Interviewer: The target is a TOG domain-containing protein of the XMAP215/Dis1/CLASP family, from Symbiochloris irregularis: MAERYQGGLLKAAKQLPLSEQVGHKDWEVRSQAYDGMVAACESAYGSNGAAFLEFGPLLAKTVGDDSARAVGKALDALQAYLLLTTSDQAARIAQPICEVIASGAGTLRHHISTVVHKVGIVCALFVELDQPDAVL

The starting binder is a nanobody: EVQLVESGGGLVQPGGSLRLSCAASGFTFSLYIMSWVRQAPGKGLEWVSYIFPTGRSANYADSVKGRFTISRDNSKNTLYLQMNSLRAEDTASYYCARIDQRKGVPDVWGQGTLVTVSS

Predicted starting complex, target first:
Amino acid sequence: MAERYQGGLLKAAKQLPLSEQVGHKDWEVRSQAYDGMVAACESAYGSNGAAFLEFGPLLAKTVGDDSARAVGKALDALQAYLLLTTSDQAARIAQPICEVIASGAGTLRHHISTVVHKVGIVCALFVELDQPDAVL
Amino acid sequence: EVQLVESGGGLVQPGGSLRLSCAASGFTFSLYIMSWVRQAPGKGLEWVSYIFPTGRSANYADSVKGRFTISRDNSKNTLYLQMNSLRAEDTASYYCARIDQRKGVPDVWGQGTLVTVSS
């Protein structure tokens, strides 16, 4: 794929609603969305939690990303959310995330060294939030 | 054991530059907001800067904005503070601190490193 075409696709995709970016066919568009979610979590830290309400439901879907290259960034966005949001907001996504992790463990096998580490970090964060069932 | 060890302090002339380092150990450095806090002789603690776990964004006190840059290298478990255009009022002990993100306050401190800005 030519660099001009791919660069134009990524620039145009930034204009889409976040939910459409996360559901986009192109894994590079989804990866870009996950990076944007990290930045948004950081920008929202220390203010009201309104921005975090939008991200929670999306993160439950993103950790099931079928692209090895994109799923690592999806886990980075989840980590940023769990680190920076309120305990109540983090708790709301615990069960959906646990279900995706439990169901998708085999589909993540291809990138086990990188993805397993990031999954371990997420699990440790759920333990800190007193959500150990989300890990199991 | 959780430890933060600062280094790089010293004597510098007004207008000069200095880079502080903070070596972290005993915890997963990449998961924490990290900060610099300073204490001028005989004064209270003054927050200087903090940096998010990814290192991509940071915040600064108005008194140092544009002159100081916080950064981190998560592969080396090290926090940095680049101090430029130093002034006499920047004279202080500089502390590296780990932030408890839920409480928004430091929970682990280093021993500090002294920066003296004087002619």

How does it sit on the target?

Designer: The structures and outcomes here are all computed, and none is measured. Numbering runs sequentially along each chain, with no antibody scheme. In CDR1, Leu31 rests against target Gln79 and Ile121, and Ile33 against Tyr45 and Leu84. In CDR2, Phe52 and Pro53 cover target Tyr45, Leu83 and Leu84, Thr54 and Ser57 hydrogen-bond to target Glu42, and Arg56 pairs with target Asp35. CDR3 adds hydrogen bonds through Gln101 and Arg102.

Interviewer: Take that hydrogen bond from binder Thr54 to target Glu42. Does Thr54Leu improve complementarity at the interface?

Designer: Yes, predicted binding improves, and this variant becomes the current lead. Leucine gives up the bond and lies against target Val38 and Asp76, while binder Arg56 gains a salt bridge to Asp76. Nonpolar contact with the valine probably helps repay the loss.

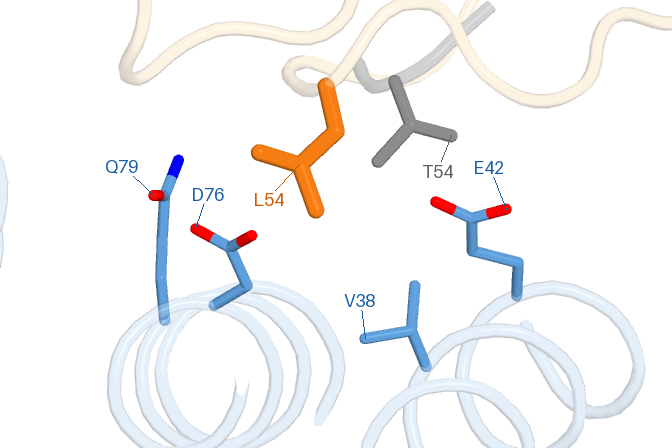
Thr54Leu is shown with the old side chain gray, the new one orange, and target Val38, Glu42, Asp76 and Gln79 blue. Throughout, dashed lines are the polar contacts of just the one model drawn; the text follows the consensus of the predictions, so the two can differ.

Interviewer: Binder Ile33 touches target Tyr45. Would Ile33Phe be a step backward?

Designer: Yes, modelled binding worsens, so isoleucine stays. Phenylalanine reaches target Leu84 as well as Tyr45, so the contacts don't explain the decline. The ring may simply fit less comfortably.

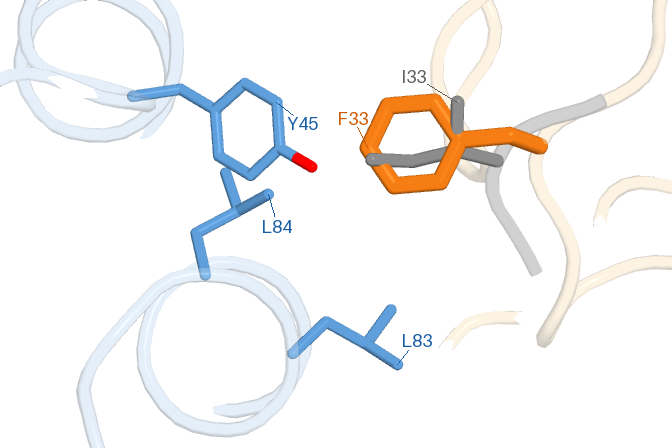
Ile33Phe is shown beside target Tyr45, Leu83 and Leu84.

Interviewer: Binder Leu54 touches target Val38 and Asp76, and binder Arg56 forms salt bridges with Asp35 and Asp76. How would binding shift with Leu54Ser and Arg56Gly together?

Designer: It is predicted to weaken sharply, and neither swap is kept. The binder can no longer be placed reliably. Losing nonpolar bulk and charge pairing is a plausible cause, though this variant can't separate them.

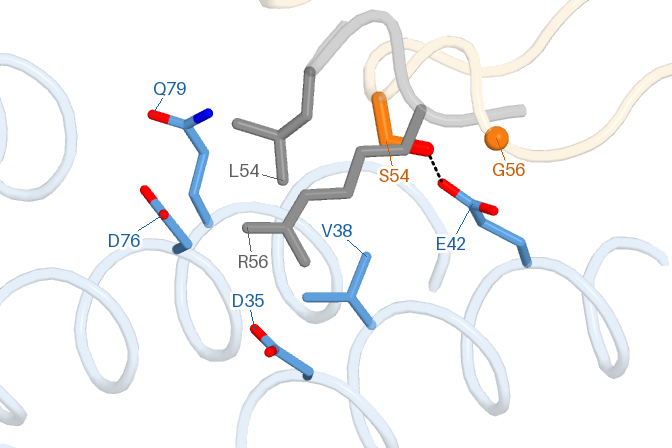
Leu54Ser and Arg56Gly are shown with target Asp35, Val38 and Asp76.

Interviewer: In the current lead, Gln101 lies against target Leu83. Does Gln101Pro improve the fit?

Designer: Yes, computed binding improves, and proline is carried forward. It keeps that contact, leans on target Tyr45 and hydrogen-bonds to it through the backbone. Its nonpolar ring probably suits this patch and may steady CDR3.

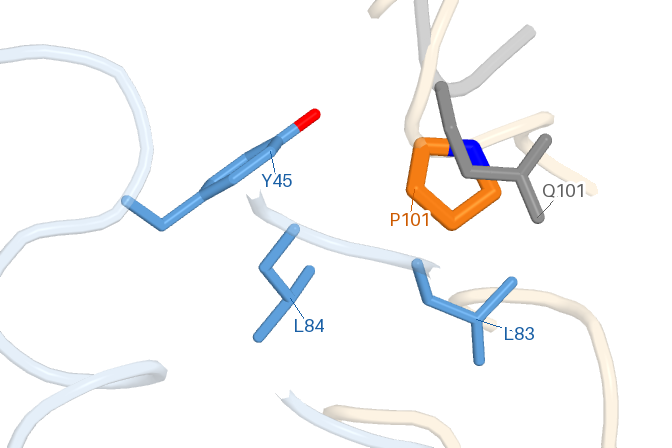
Gln101Pro is shown near target Tyr45, Leu83 and Leu84.

Interviewer: Binder Leu54 now touches target Val38, Asp76 and Gln79, while binder Ser57 bonds to target Glu42. Would Leu54Asn with Ser57Tyr be a step backward?

Designer: Yes, predicted binding worsens greatly, so both are dropped. No dependable pose emerges. Asparagine may be too polar beside the valine, or tyrosine too large for serine's place.

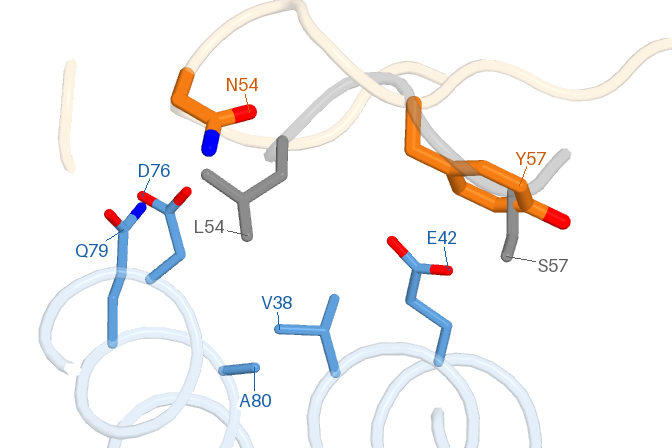
Leu54Asn and Ser57Tyr are shown with target Val38, Glu42, Asp76 and Gln79.

Interviewer: Binder Arg102 hydrogen-bonds to target Ser87 and the backbone of Leu82. How would binding shift with Arg102Ser?

Designer: It is expected to weaken, so the current lead stands. Serine finds no lasting contact, and binder Pro101 loses its bond to target Tyr45. Serine is probably too short to reach arginine's partners, and gains elsewhere don't seem to compensate.

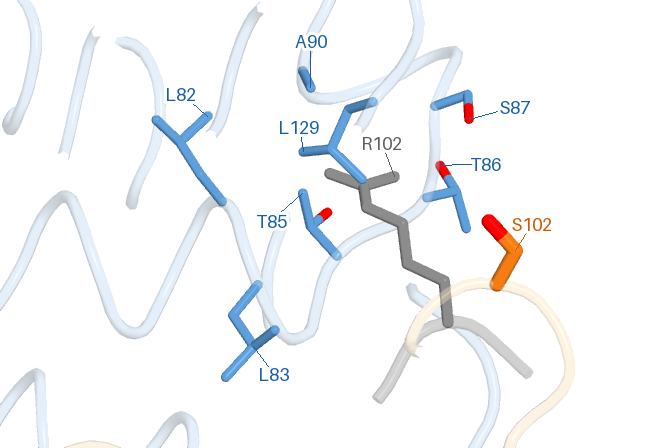
Arg102Ser is shown beside target Leu82, Leu83 and Ser87.

Interviewer: Binder Phe52 sits against target Glu42, Tyr45 and Leu84. Does Phe52His improve complementarity?

Designer: No, modelled binding becomes far worse, and phenylalanine stays. There is no trustworthy pose to inspect, but a smaller, more polar ring probably covers this largely hydrophobic patch poorly.

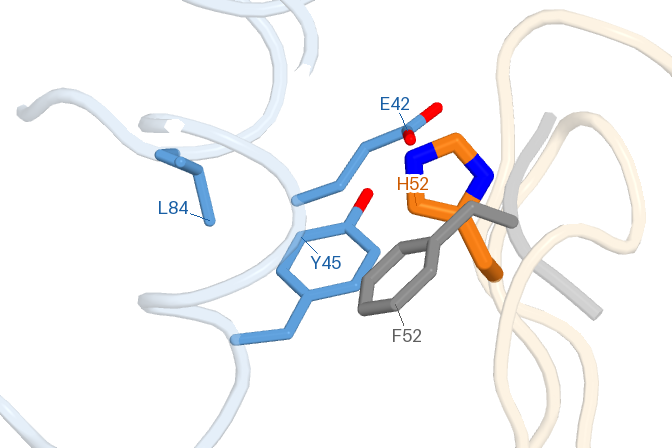
Phe52His is shown with target Glu42, Tyr45 and Leu84.

Interviewer: Back to binder Ile33, against target Tyr45. Would Ile33Leu be a step backward?

Designer: No, the prediction is more like standing still, and isoleucine is retained. Leucine touches the same tyrosine. An aliphatic side chain of this size seems to serve better than the bulkier phenylalanine.

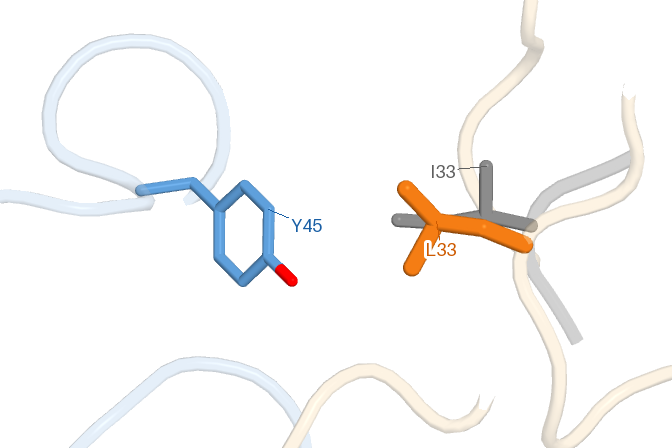
Ile33Leu is shown next to target Tyr45.

Interviewer: Binder Arg56 pairs with target Asp35 and Asp76 and touches Val38. How would binding shift with Arg56Gly alone?

Designer: Predicted binding falls steeply, so arginine stays. Glycine only grazes target Glu42, the salt bridges vanish, and binder Leu54 loses target Val38. Arginine likely anchors the loop to this acidic patch, and its removal could be enough to explain the earlier result with Leu54Ser.

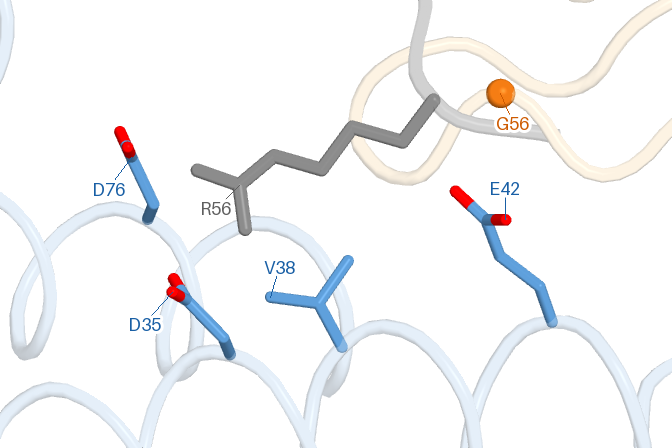
Arg56Gly is shown with target Asp35, Val38, Glu42 and Asp76.

Interviewer: Binder Arg102 bonds to target Leu82 and Ser87, while binder Gly104 just brushes target Tyr45. Do Arg102Tyr and Gly104His improve the fit?

Designer: No, computed binding worsens, and neither is adopted. The tyrosine bonds to the backbone of target Glu128 and touches Leu129, while the histidine meets target Tyr45. Losing arginine's hydrogen bonds, along with that of binder Pro101, may outweigh those gains, but neither swap can be blamed alone.

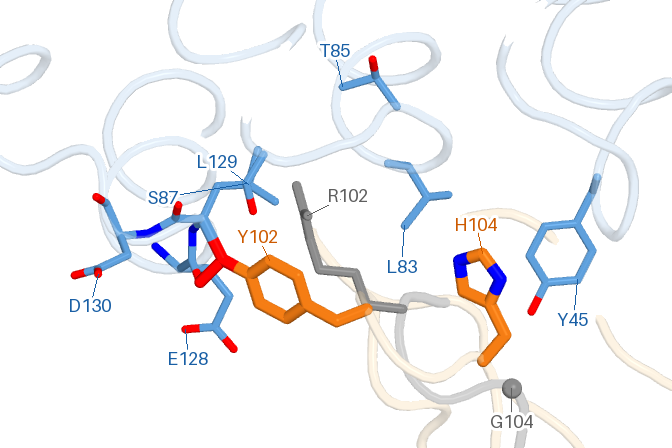
Arg102Tyr and Gly104His are shown with target Tyr45, Ser87, Glu128 and Leu129.

Interviewer: The backbone of binder Ser30 bonds to target Gln79, and binder Gly104 still skims target Tyr45. Would Ser30Asp with Gly104Arg be a step backward?

Designer: No, it is a predicted step forward, and both join the current lead. Asp30 keeps the backbone bond and adds a hydrogen bond to target His117. Arg104 lies along target Tyr45 and bonds to the backbones of Leu83 and Leu84, at a helix end where carbonyls can welcome a positive group. Either swap could be responsible, and the gain comes despite binder Pro101 losing its hydrogen bond and Phe52 losing target Leu84.

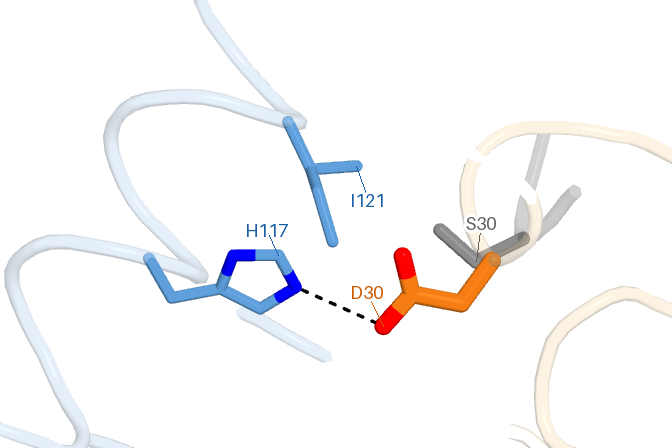
Ser30Asp is shown beside target His117 and Ile121.

Interviewer: Binder Thr28 scarcely reaches target His117 and Ile121, and binder Ala58 has no stable contact. How would binding shift with Thr28Leu and Ala58Thr?

Designer: By the prediction, it would probably not shift, so neither is kept. Leucine settles against target Ile121, while the new threonine finds no partner. The added contact may be too peripheral to matter.

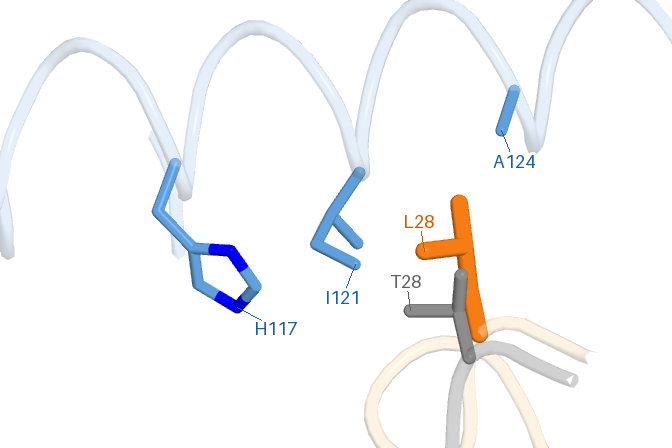
Thr28Leu is shown with target His117, Ile121 and Ala124.

Interviewer: In the current lead, Arg102 only grazes target Glu128 and Leu129, and binder Lys103 has no regular partner. Do Arg102Lys and Lys103Glu improve complementarity?

Designer: Yes, modelled binding improves, and both are carried forward. Lys102 forms a salt bridge with target Asp130, Glu103 remains unengaged, and binder Arg104 gains a bond to the backbone of target Ser47. Arg102 had already lost its earlier bonds, so replacing it probably costs little. The new charge pair is a plausible benefit, though Glu103 could contribute indirectly.

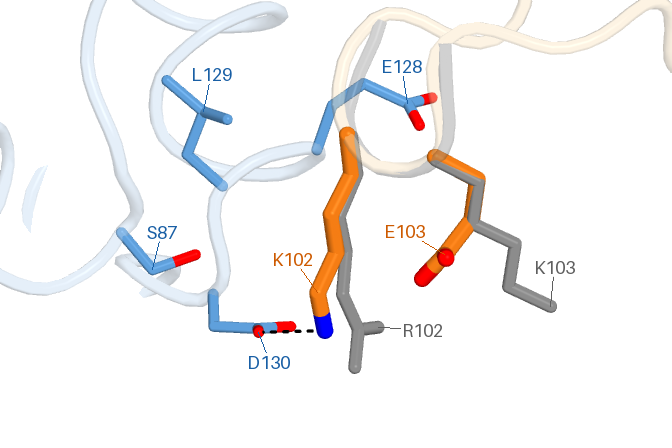
Arg102Lys and Lys103Glu are shown with target Ser87, Glu128, Leu129 and Asp130.

Interviewer: Binder Phe52 now rests on target Glu42 and Tyr45. Would Phe52Leu be a step backward?

Designer: Yes, predicted binding is much worse, and phenylalanine remains. The binder has no convincing placement. Since leucine is also nonpolar, and histidine also a ring, the site probably needs phenylalanine's combination of size, flatness and hydrophobicity.

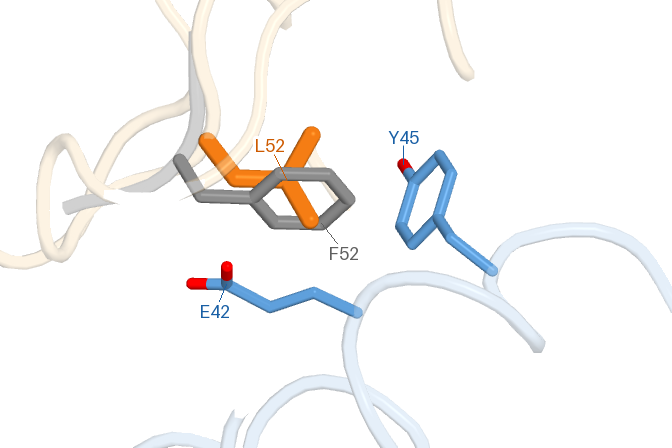
Phe52Leu is shown beside target Glu42 and Tyr45.

Interviewer: Binder Leu31 nestles among target Ile121, Ala124 and Leu125, and binder Ser57 bonds to target Glu42. How would binding shift with Leu31His and Ser57Glu?

Designer: It is expected to weaken greatly, so both are discarded. Without a reliable pose, the cause is an inference: histidine brings polarity to a greasy patch, and glutamate puts a negative charge beside target Glu42. Either could be costly.

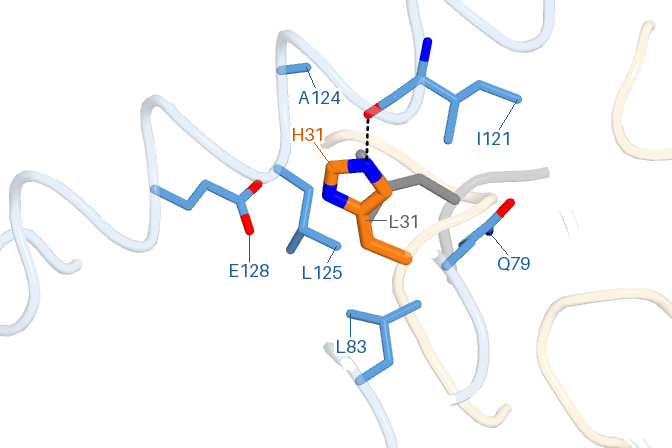
Leu31His is shown with target Ile121, Ala124 and Leu125.

Interviewer: Which design comes out best overall?

Designer: The one carrying Ser30Asp, Thr54Leu, Gln101Pro, Arg102Lys, Lys103Glu and Gly104Arg. It is predicted to bind far better than the start, with a confidently modelled interface. Its sequence is: EVQLVESGGGLVQPGGSLRLSCAASGFTFDLYIMSWVRQAPGKGLEWVSYIFPLGRSANYADSVKGRFTISRDNSKNTLYLQMNSLRAEDTASYYCARIDPKERVPDVWGQGTLVTVSS

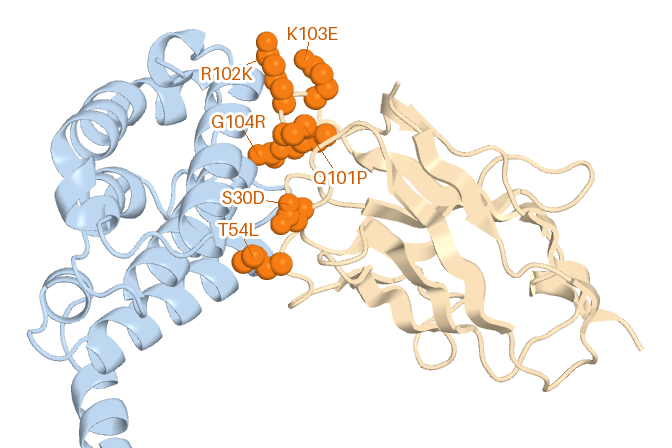
The whole final complex is shown with the target pale blue, the binder pale orange, and side chains that differ from the start as orange spheres.

Interviewer: So what does this target want from a binder?

Designer: The predictions favor close nonpolar cover of target Tyr45 and Leu83, supplied by binder Phe52, Tyr50, Pro53, Pro101 and a medium aliphatic side chain at position 33. In CDR2, they favor Arg56 against target Asp35 and Asp76, with binder Leu54 over target Val38. The best design also keeps Leu31 on the hydrophobic helix face around target Ile121, and the small hydrogen-bonding Ser57 beside target Glu42, though neither is varied alone.

Paired swaps support binder Asp30 near target His117, binder Lys102 near target Asp130, and binder Arg104 reaching the target's backbone. The predictions argue against removing Arg56, replacing Phe52 with histidine or leucine, or putting phenylalanine at position 33 or serine at 102. Less directly, they discourage polar replacements for Leu31 and Leu54, and bulk or negative charge at position 57. Extra contact alone is not enough: they favor side chains whose size, shape and charge match the patch they face.